The target is a DUF47 family protein from Dermabacter.

Target sequence: MPLFSLPREKSVYHIFTDLAQCVQASSETLAEALALEGQARQEAFERLQAHAIDAAELNHRIANRLSTSLITPFQADALHGVASAMKLCVTEMERTADLTVRLNLGMLPNRLLEILSVIERAAELVVQCAWKLENPKQLSAFDEDMRRLATHASEHSRTAIAELWENYTQPSDFPVAARTREVIGALECVQLAFQNLSRCVDLLRVKDI

Starting minibinder sequence: MEELKAQLIRELEAAEGDDDPSTGALYRLFVIYRVLKENGAIDEELERRTIRRALEHATEITQRLARRLARR

Co-folded model of the target and the binder:
């Protein structure tokens, strides 16, 4: 049984902060899963599975706190959308690591690590965003910064695809190329989840006006 | 941890042979270093080697970034 005063100690905005930190931890763990190989990759994936479980629980706690809050139904729906979008980022990152393990890939190309570096930067912005959710007017730069990161991730993804087919030119390379392409696609889905989060935050900001 | 140390050494050796370092290569080095450091599994010599290489790459990457920003 908890020893704390549950409703008072964990305001819904503090739970958002915890969820955003889970997004950031997930991005770091995803980078480990893809930068490493072998057993270290498997161990990073298992930690990312734990992050996904944590994100789902935090999202559930946010939904419960919103259902008992004195905020308007309109604001509650918008905040729930943001929480669900944060959870989706973690879920897509977990799915990407899962795929990399299942495909039994070795060392991934450095180009894919550039996509991961953009994802980790996006996760840092999500943490900063969470600190400001109680006063959404302070979030005006978040959408612009996230759009700039999305452009960079998209450029790296397109370059990664082009390099993939330039570097894997023999028939014996094609299974590895196809598997690597699947990982690039999964990373694109992670980036889209962050774009979706940005849209949810922007909607919250507009509705609060 | 011994496998991660071996990987870091391989990545350091690859970076020594690269005249035009990529952000991806530097990021991989930092990810491996971060894992080893957080687990207390990096020795002083390997840490200094990693930091030295990262500083050399950062200078080159910083110049490329500055040129990109100037196009704005």
């Amino acid at each position: 049984m908890p020893l704390f005063s549950l409703p008072r100690e964990k305001s819904v905005y503090h739970i958002f902060t915890d969820l955003a930190q889970c997004v950031q931890a997930s991005s770091e763990t995803l980078a480990e899963a893809l930068a490493l190989e072998g057993q270290a990759r498997q161990e990073a994936f298992e930690r990312l599975q734990a992050h996904a479980i944590d994100a789902a629980e935090l999202n559930h706690r946010i939904a419960n706190r919103l259902s008992t809050s004195l905020i308007t139904p309109f604001q509650a729906d918008a905040l729930h959308g943001v929480a669900s979008a944060m959870k989706l980022c973690v879920t897509e990152m977990e799915r990407t690591a899962d795929l990399t393990v299942r495909l039994n890939l070795g060392m991934l190309p450095n180009r894919l690590l550039e996509i991961l570096s953009v994802i980790e930067r996006a996760a840092e912005l999500v943490v900063q965003c969470a600190w400001k959710l109680e006063n959404p007017k302070q979030l005006s730069a978040f959408d612009e910064d996230m759009r700039r990161l999305a452009t960079h991730a998209s450029e790296h993804s397109r370059t990664a695809i082009a390099e993939l087919w330039e570097n894997y030119t023999q028939p014996s390379d094609f299974p590895v190329a196809a598997r690597t392409r699947e990982v690039i696609g999964a990373l694109e889905c992670v980036q889209l989840a962050f774009q979706n989060l940005s849209r949810c935050v922007d909607l919250l900001r507009v509705k609060d006006i | 941890m011994e496998e991660l140390k071996a990987q870091l050494i391989r990545e350091l050796e690859a970076a020594e042979g690269d005249d035009d370092p990529s952000t991806g290569a530097l990021y991989r080095l930092f990810v491996i270093y971060r894992v080893l450091k957080e687990n207390g599994a990096i020795d002083e010599e390997l840490e200094r080697r990693t930091i030295r290489r990262a500083l050399e790459h950062a200078t080159e990457i910083t110049q490329r970034l500055a040129r990109r920003l100037a196009r704005r």

All structures and outcomes described here are computed predictions, and none has been verified by measurement.

## Round 1: position 28

Problem: What is the expected binding outcome of the binder mutation p.Arg28Met relative to the reference, the best design so far and at this point the starting one?

Solution: Likely much impaired, so the reference stays. Arg28, on binder helix 2, hydrogen-bonds to the target's Asn110 and to the backbone of its Ala35 and Leu108, while lying against its Met107 and Leu113. The variant has no reliable predicted pose, plausibly because methionine offers length but cannot donate these bonds.

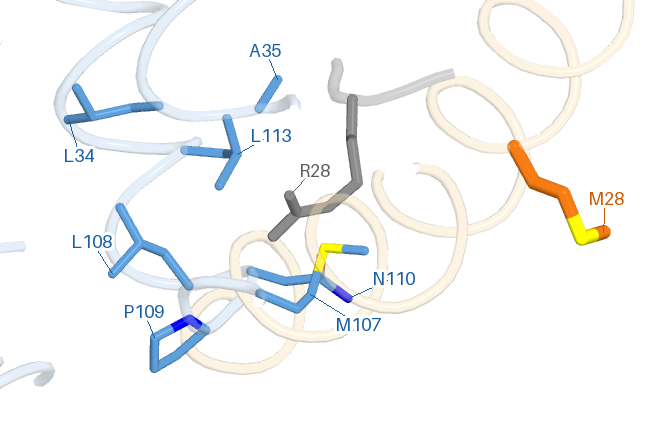
p.Arg28Met is overlaid on the reference pose near target Ala35, Leu108 and Asn110, with the old side chain gray, the new one orange and target residues blue. Only one of the repeated predictions is pictured each time, with dashes for its possible hydrogen bonds; only those that persist from model to model count as bonds in the text.

## Round 2: position 24

Problem: Would p.Gly24Leu likely compromise the binder's hold on the target?

Solution: Yes, probably severely, and it is dropped. Gly24, on binder helix 2, makes a backbone hydrogen bond to target Glu114. With leucine, the binder cannot be placed with confidence, suggesting that this close approach leaves little room for a side chain.

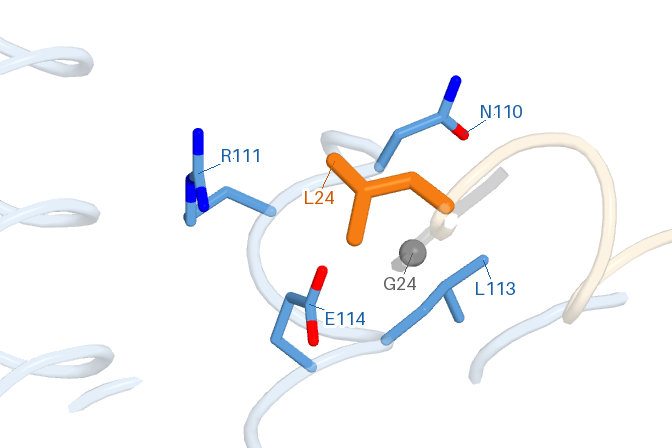
p.Gly24Leu is shown with target Asn110, Arg111, Leu113 and Glu114.

## Round 3: position 34

Problem: Is p.Arg34Lys predicted to let the binder engage the target more strongly?

Solution: No, less strongly by prediction, so the reference stands. Arg34, on binder helix 2, rests against target Glu28 and forms a salt bridge with target Glu120. Lysine keeps the charge, yet the pose becomes uncertain, so arginine's longer reach or broad guanidinium group may matter.

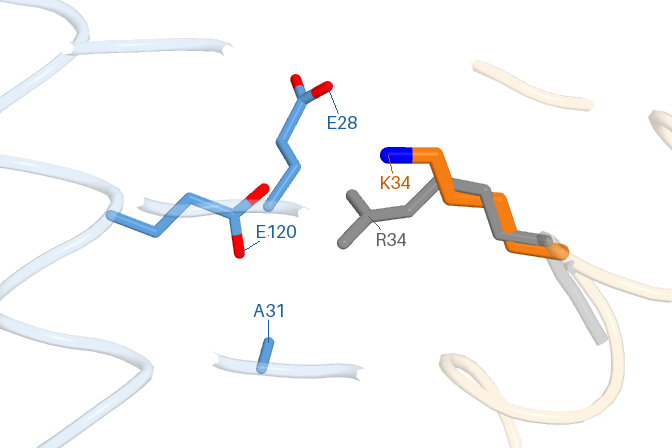
p.Arg34Lys is shown with target Glu28, Ala31 and Glu120.

## Round 4: positions 4 and 23

Problem: What is the computed verdict on p.Leu4Val with p.Thr23Asp: tighter, looser or the same binding?

Solution: Much tighter in the model, and the double mutant becomes the reference. Binder position 4, on helix 1, touches target Leu36 before and after, and position 23, on helix 2, stays against target Glu114. These contacts do not explain the gain, especially as aspartate puts one acid beside another. Neither mutation can be credited alone.

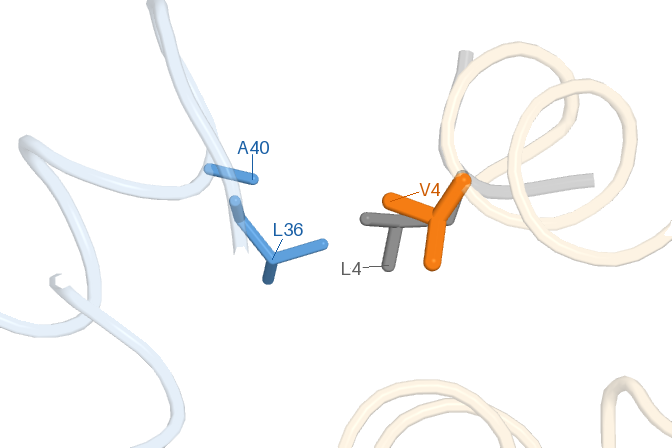
p.Leu4Val is shown with target Leu36 and Ala40.

## Round 5: position 52

Problem: Is modelled binding up, down or flat after p.Arg52Glu?

Solution: Predicted binding is up, and the mutation joins the reference. Position 52, on binder helix 3, makes no lasting target contact with either side chain. Reversing its charge might favor the binder's own fold, but the interface offers no explanation.

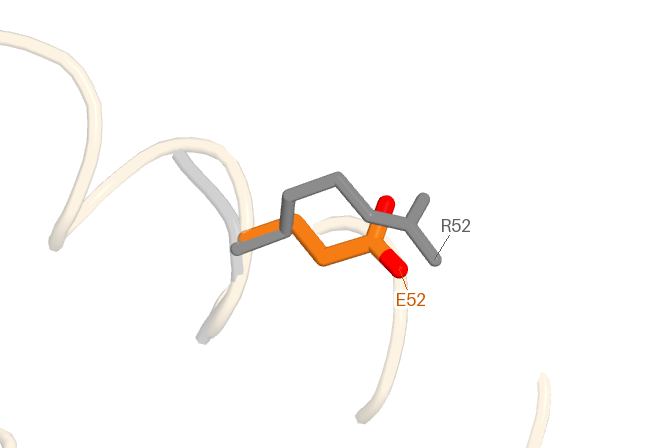
p.Arg52Glu is shown with no target residue near enough to draw.

## Round 6: positions 28 and 62

Problem: Is the variant with p.Arg28Val and p.Thr62His predicted to bind less well than the reference?

Solution: Yes, far weaker binding is predicted, and neither mutation is kept. Valine cannot reproduce the hydrogen bonds of binder Arg28, while Thr62, on binder helix 4, only grazes target Ser117. No dependable pose emerges. Given round 1, losing the arginine could suffice, though the histidine's share is unknown.

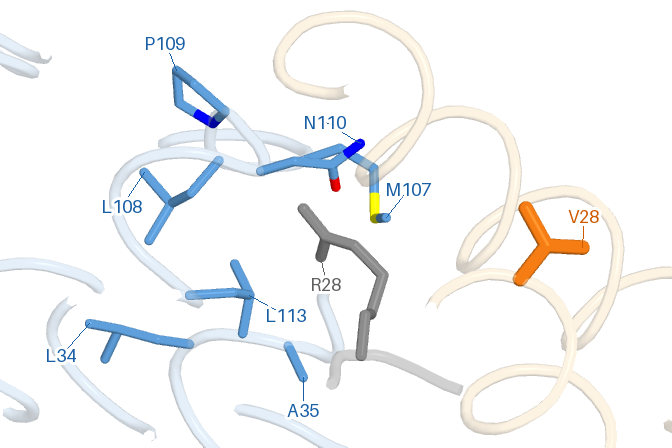
p.Arg28Val is overlaid on the reference pose near target Ala35, Met107, Leu108 and Asn110.

## Round 7: position 23

Problem: What binding outcome is expected from p.Asp23Arg relative to the reference?

Solution: Likely impaired, so the binder keeps Asp23. Both side chains lie against target Glu114, but arginine forms no salt bridge despite its opposite charge. Farther away, binder Ile61 loses contact with target Ser117 and Arg121, which may reflect a less favorable seating of the binder.

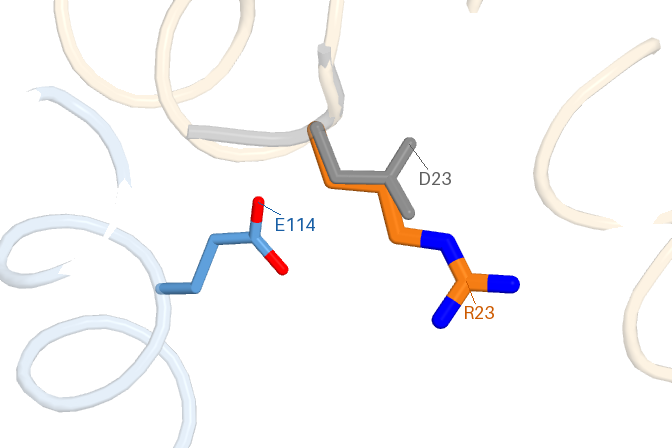
p.Asp23Arg is shown with target Glu114.

## Round 8: position 34

Problem: Is p.Arg34Asn likely to compromise the binder's hold?

Solution: Yes, a large loss is likely, and the reference is unchanged. Short, neutral asparagine gives up both the salt bridge to target Glu120 and the contact with target Glu28. Binder Ile61 and Leu65 lose their packing too, and a new salt bridge from binder Arg67 to target Glu124 apparently cannot compensate.

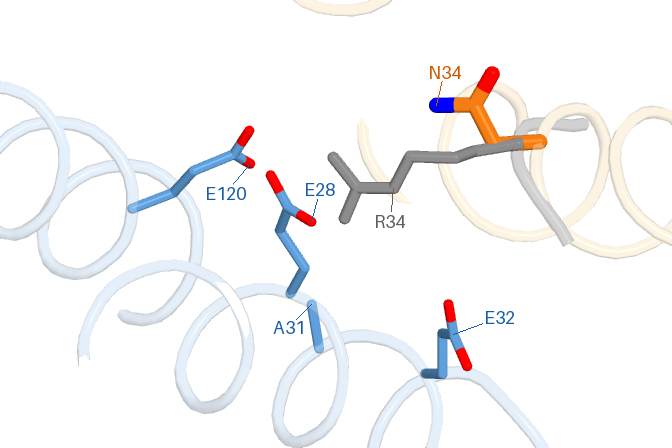
p.Arg34Asn is shown with target Glu28, Ala31, Glu32 and Glu120.

## Round 9: position 34

Problem: Is the binder expected to engage the target more strongly with p.Arg34Glu?

Solution: No, weaker engagement is predicted, so binder Arg34 remains. Glutamate brings a negative charge to an acidic patch and finds no stable partner. Binder Arg64 picks up a salt bridge to target Glu120, which may be why the loss is smaller than with asparagine.

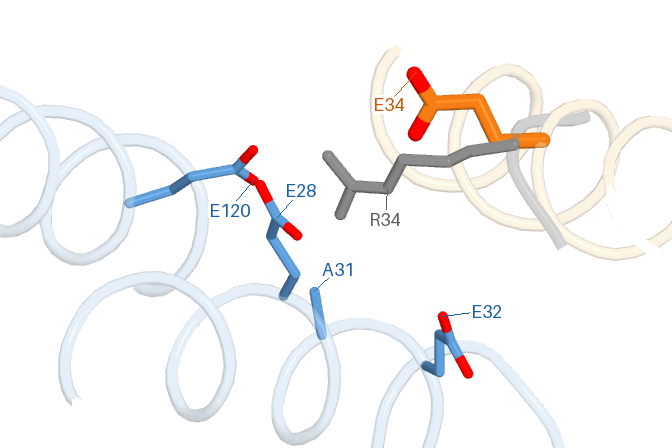
p.Arg34Glu is shown with target Glu28, Ala31, Glu32 and Glu120.

## Round 10: position 24

Problem: Does p.Gly24Lys make predicted binding tighter, looser or the same?

Solution: Far looser, as modelled, and it is discarded. The backbone bond to target Glu114 survives, and lysine leans on target Asn110 and Glu114, but its charge sits near target Arg111. Binder Asp23 and Arg28 each lose some packing. Since uncharged leucine also fares badly, bulk is the likelier shared cause, with repulsion perhaps adding to it.

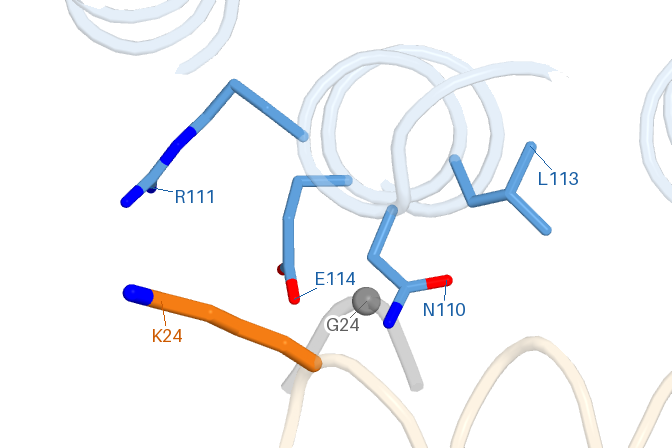
p.Gly24Lys is shown with target Asn110, Arg111, Leu113 and Glu114.

## Round 11: positions 34 and 65

Problem: Up, down or flat: where does computed binding go after p.Arg34Ala with p.Leu65His?

Solution: Sharply down in the prediction, so both are left behind. In the reference, binder Arg34 pairs with target Glu120, and Leu65, on binder helix 4, rests against that same glutamate. The variant's placement is unresolved. Losing the salt bridge fits the other results at position 34, but the two effects cannot be separated.

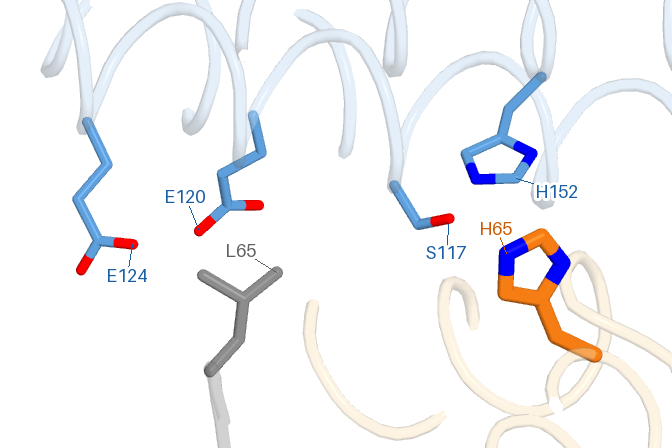
p.Leu65His is overlaid on the reference pose near target Ser117, Glu120, Glu124 and His152.

## Round 12: position 68

Problem: Is the p.Arg68Lys variant predicted to bind less well than the reference?

Solution: No, comparable binding is expected, and the reference keeps Arg68. Either side chain reaches from binder helix 4 to form a salt bridge with target Glu124. Unlike position 34, this site seems satisfied by either positive residue.

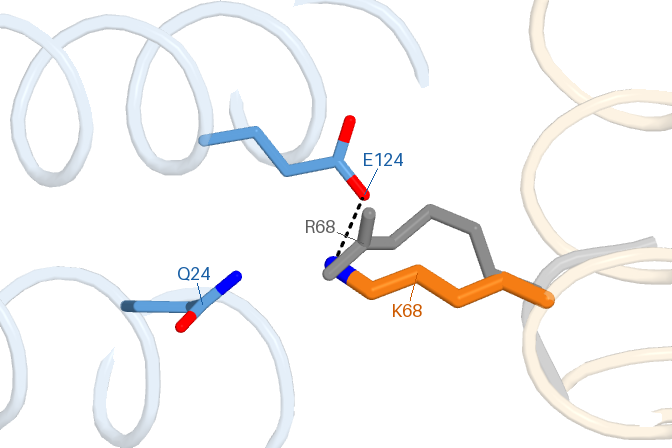
p.Arg68Lys is shown with target Gln24 and Glu124.

## Round 13: position 28

Problem: How is binding with p.Arg28Tyr expected to compare with the reference?

Solution: Likely greatly impaired, so arginine stays. Tyrosine preserves the packing against target Ala35, Met107 and Leu113 but makes none of arginine's hydrogen bonds. Binder Gln7 also loses its bond to the backbone of target Ala35. Filling this space appears insufficient without the polar network.

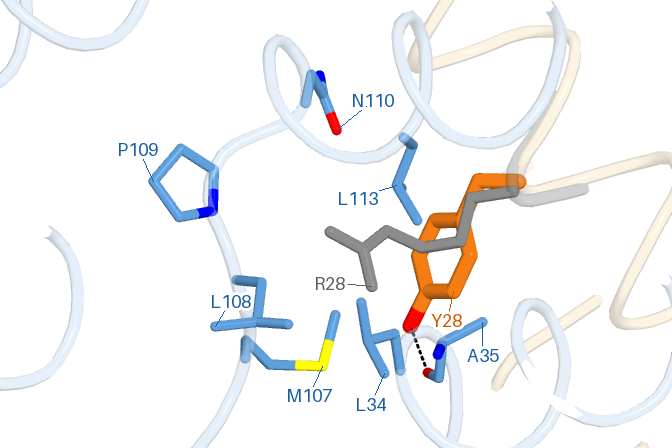
p.Arg28Tyr is shown with target Ala35, Met107, Leu108, Asn110 and Leu113.

## Round 14: position 61

Problem: Would p.Ile61His likely weaken the binder's hold on the target?

Solution: Unlikely; the hold probably tightens greatly, and this variant becomes the reference. Ile61, on binder helix 4, sits against target Ser117 and Arg121. Histidine keeps the latter contact and both touches and hydrogen-bonds to target Glu124, so a polar ring seems to suit this charged surface better than a hydrocarbon. Shifts elsewhere may contribute, including binder Ile32 meeting target Leu36.

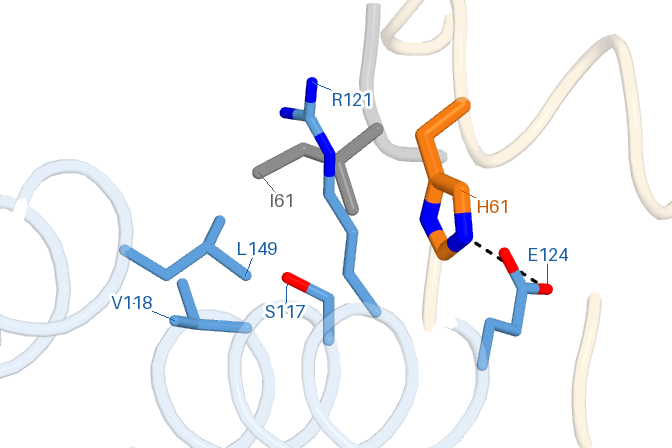
p.Ile61His is shown with target Ser117, Arg121 and Glu124.

## Round 15: position 34

Problem: With His61 now in the binder, is p.Arg34Asn expected to let it engage the target more strongly?

Solution: No, far less strongly according to the model, and it is set aside. Asparagine merely brushes target Glu32, leaving behind target Glu28 and Glu120. Binder His61 also loses its grip on target Glu124, suggesting that the arginine helps to seat helix 4.

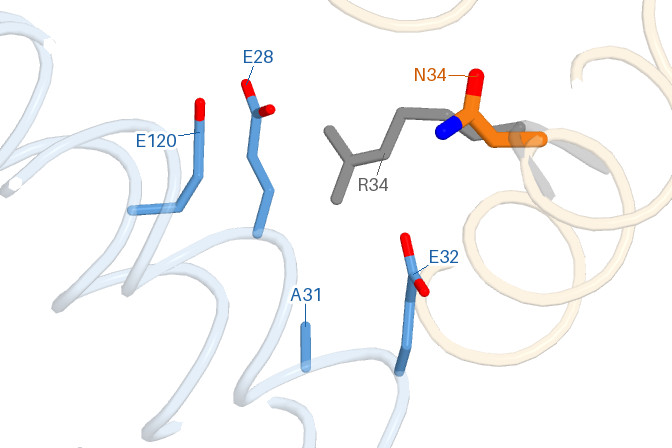
p.Arg34Asn is shown with target Glu28, Ala31, Glu32 and Glu120.

## Round 16: positions 7 and 28

Problem: Tighter, looser or the same: what is the computed verdict on p.Gln7Leu with p.Arg28Met?

Solution: Much looser binding is predicted, and neither is retained. Gln7, on binder helix 1, joins binder Arg28 in bonding to the backbone of target Ala35 and touching target Met107. Nonpolar replacements cannot supply those bonds, and no trustworthy pose results. Methionine alone is damaging in round 1, so leucine's own effect remains unclear.

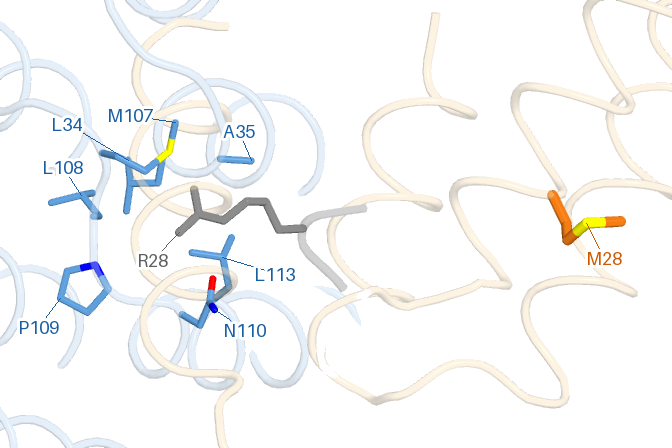
p.Arg28Met is overlaid on the reference pose near target Ala35, Met107, Leu108 and Asn110.

## Round 17: position 27

Problem: Does predicted binding go up, go down or stay flat after p.Tyr27Ser?

Solution: Computed binding goes down, so tyrosine stays. Tyr27, on binder helix 2, spreads across target Ala31, Leu113, Leu116 and Ser117 and hydrogen-bonds to target Glu120. Serine reaches only target Leu113, presumably being too short to cover the patch or deliver its hydroxyl to the glutamate.

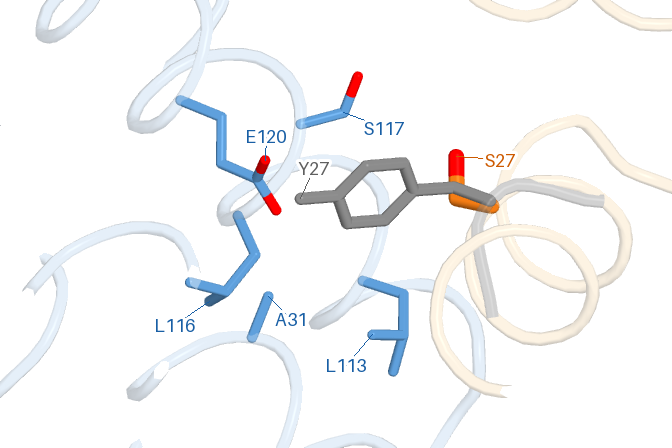
p.Tyr27Ser is shown with target Ala31, Leu113, Leu116, Ser117 and Glu120.

## Round 18: position 23

Problem: Is weaker binding predicted for the p.Asp23His variant than for the reference?

Solution: No, comparable binding is expected, and the reference keeps Asp23. Aspartate presses against target Glu114 despite their like charges. Histidine only skims that residue, and binder Gly24 loses its backbone bond to it. Relief from repulsion may roughly offset the lost contact.

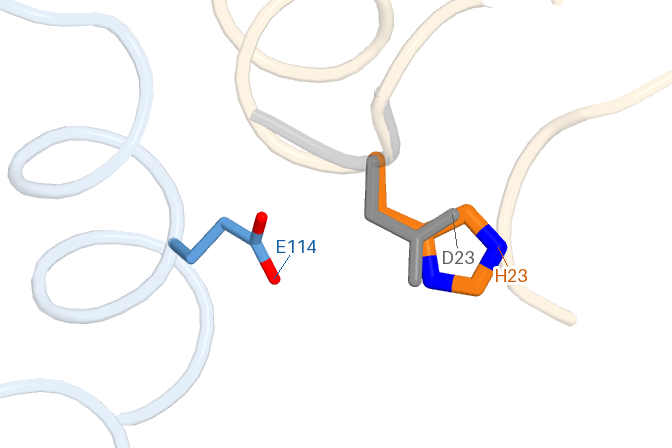
p.Asp23His is shown with target Glu114.

## What the target wants

The best design overall carries p.Leu4Val, p.Thr23Asp, p.Arg52Glu and p.Ile61His, and is predicted to bind far better than the starting one.

Final sequence: MEEVKAQLIRELEAAEGDDDPSDGALYRLFVIYRVLKENGAIDEELERRTIERALEHATEHTQRLARRLARR

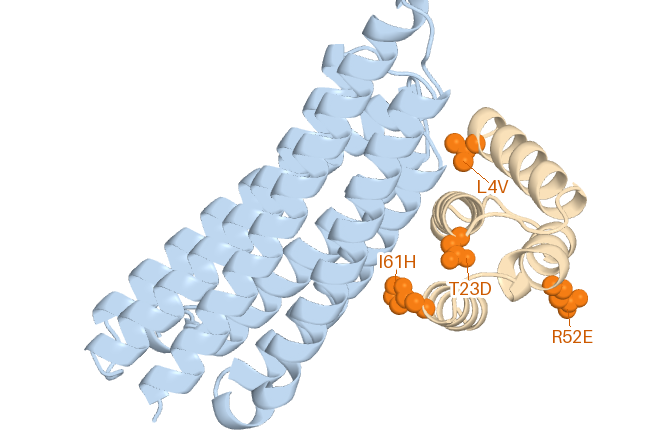
The final complex is shown with the target pale blue, the binder pale orange and the side chains that differ from the start as orange spheres.

The predictions favor a binder anchored by helix 2. Its Arg28 donates hydrogen bonds to the target's backbone and Asn110, its Arg34 pairs with target Glu120, and its Tyr27 covers a largely nonpolar patch while bonding to that same glutamate. Binder Gly24 appears to permit a close backbone approach to target Glu114.

On binder helix 4, they favor polar partners for target Glu124: histidine at position 61, and either arginine or lysine at 68. They also favor the binder's Val4 and Asp23 as a pair, and its Glu52, for reasons the contacts leave open. Histidine serves about as well at position 23.

In the binder, the predictions argue against bulk at 24, shrinking the aromatic ring at 27 to serine, and replacing either anchoring arginine, even with a residue that preserves its packing or charge. They also disfavor arginine at 23, so a nearby target glutamate is not reason enough to add a positive charge.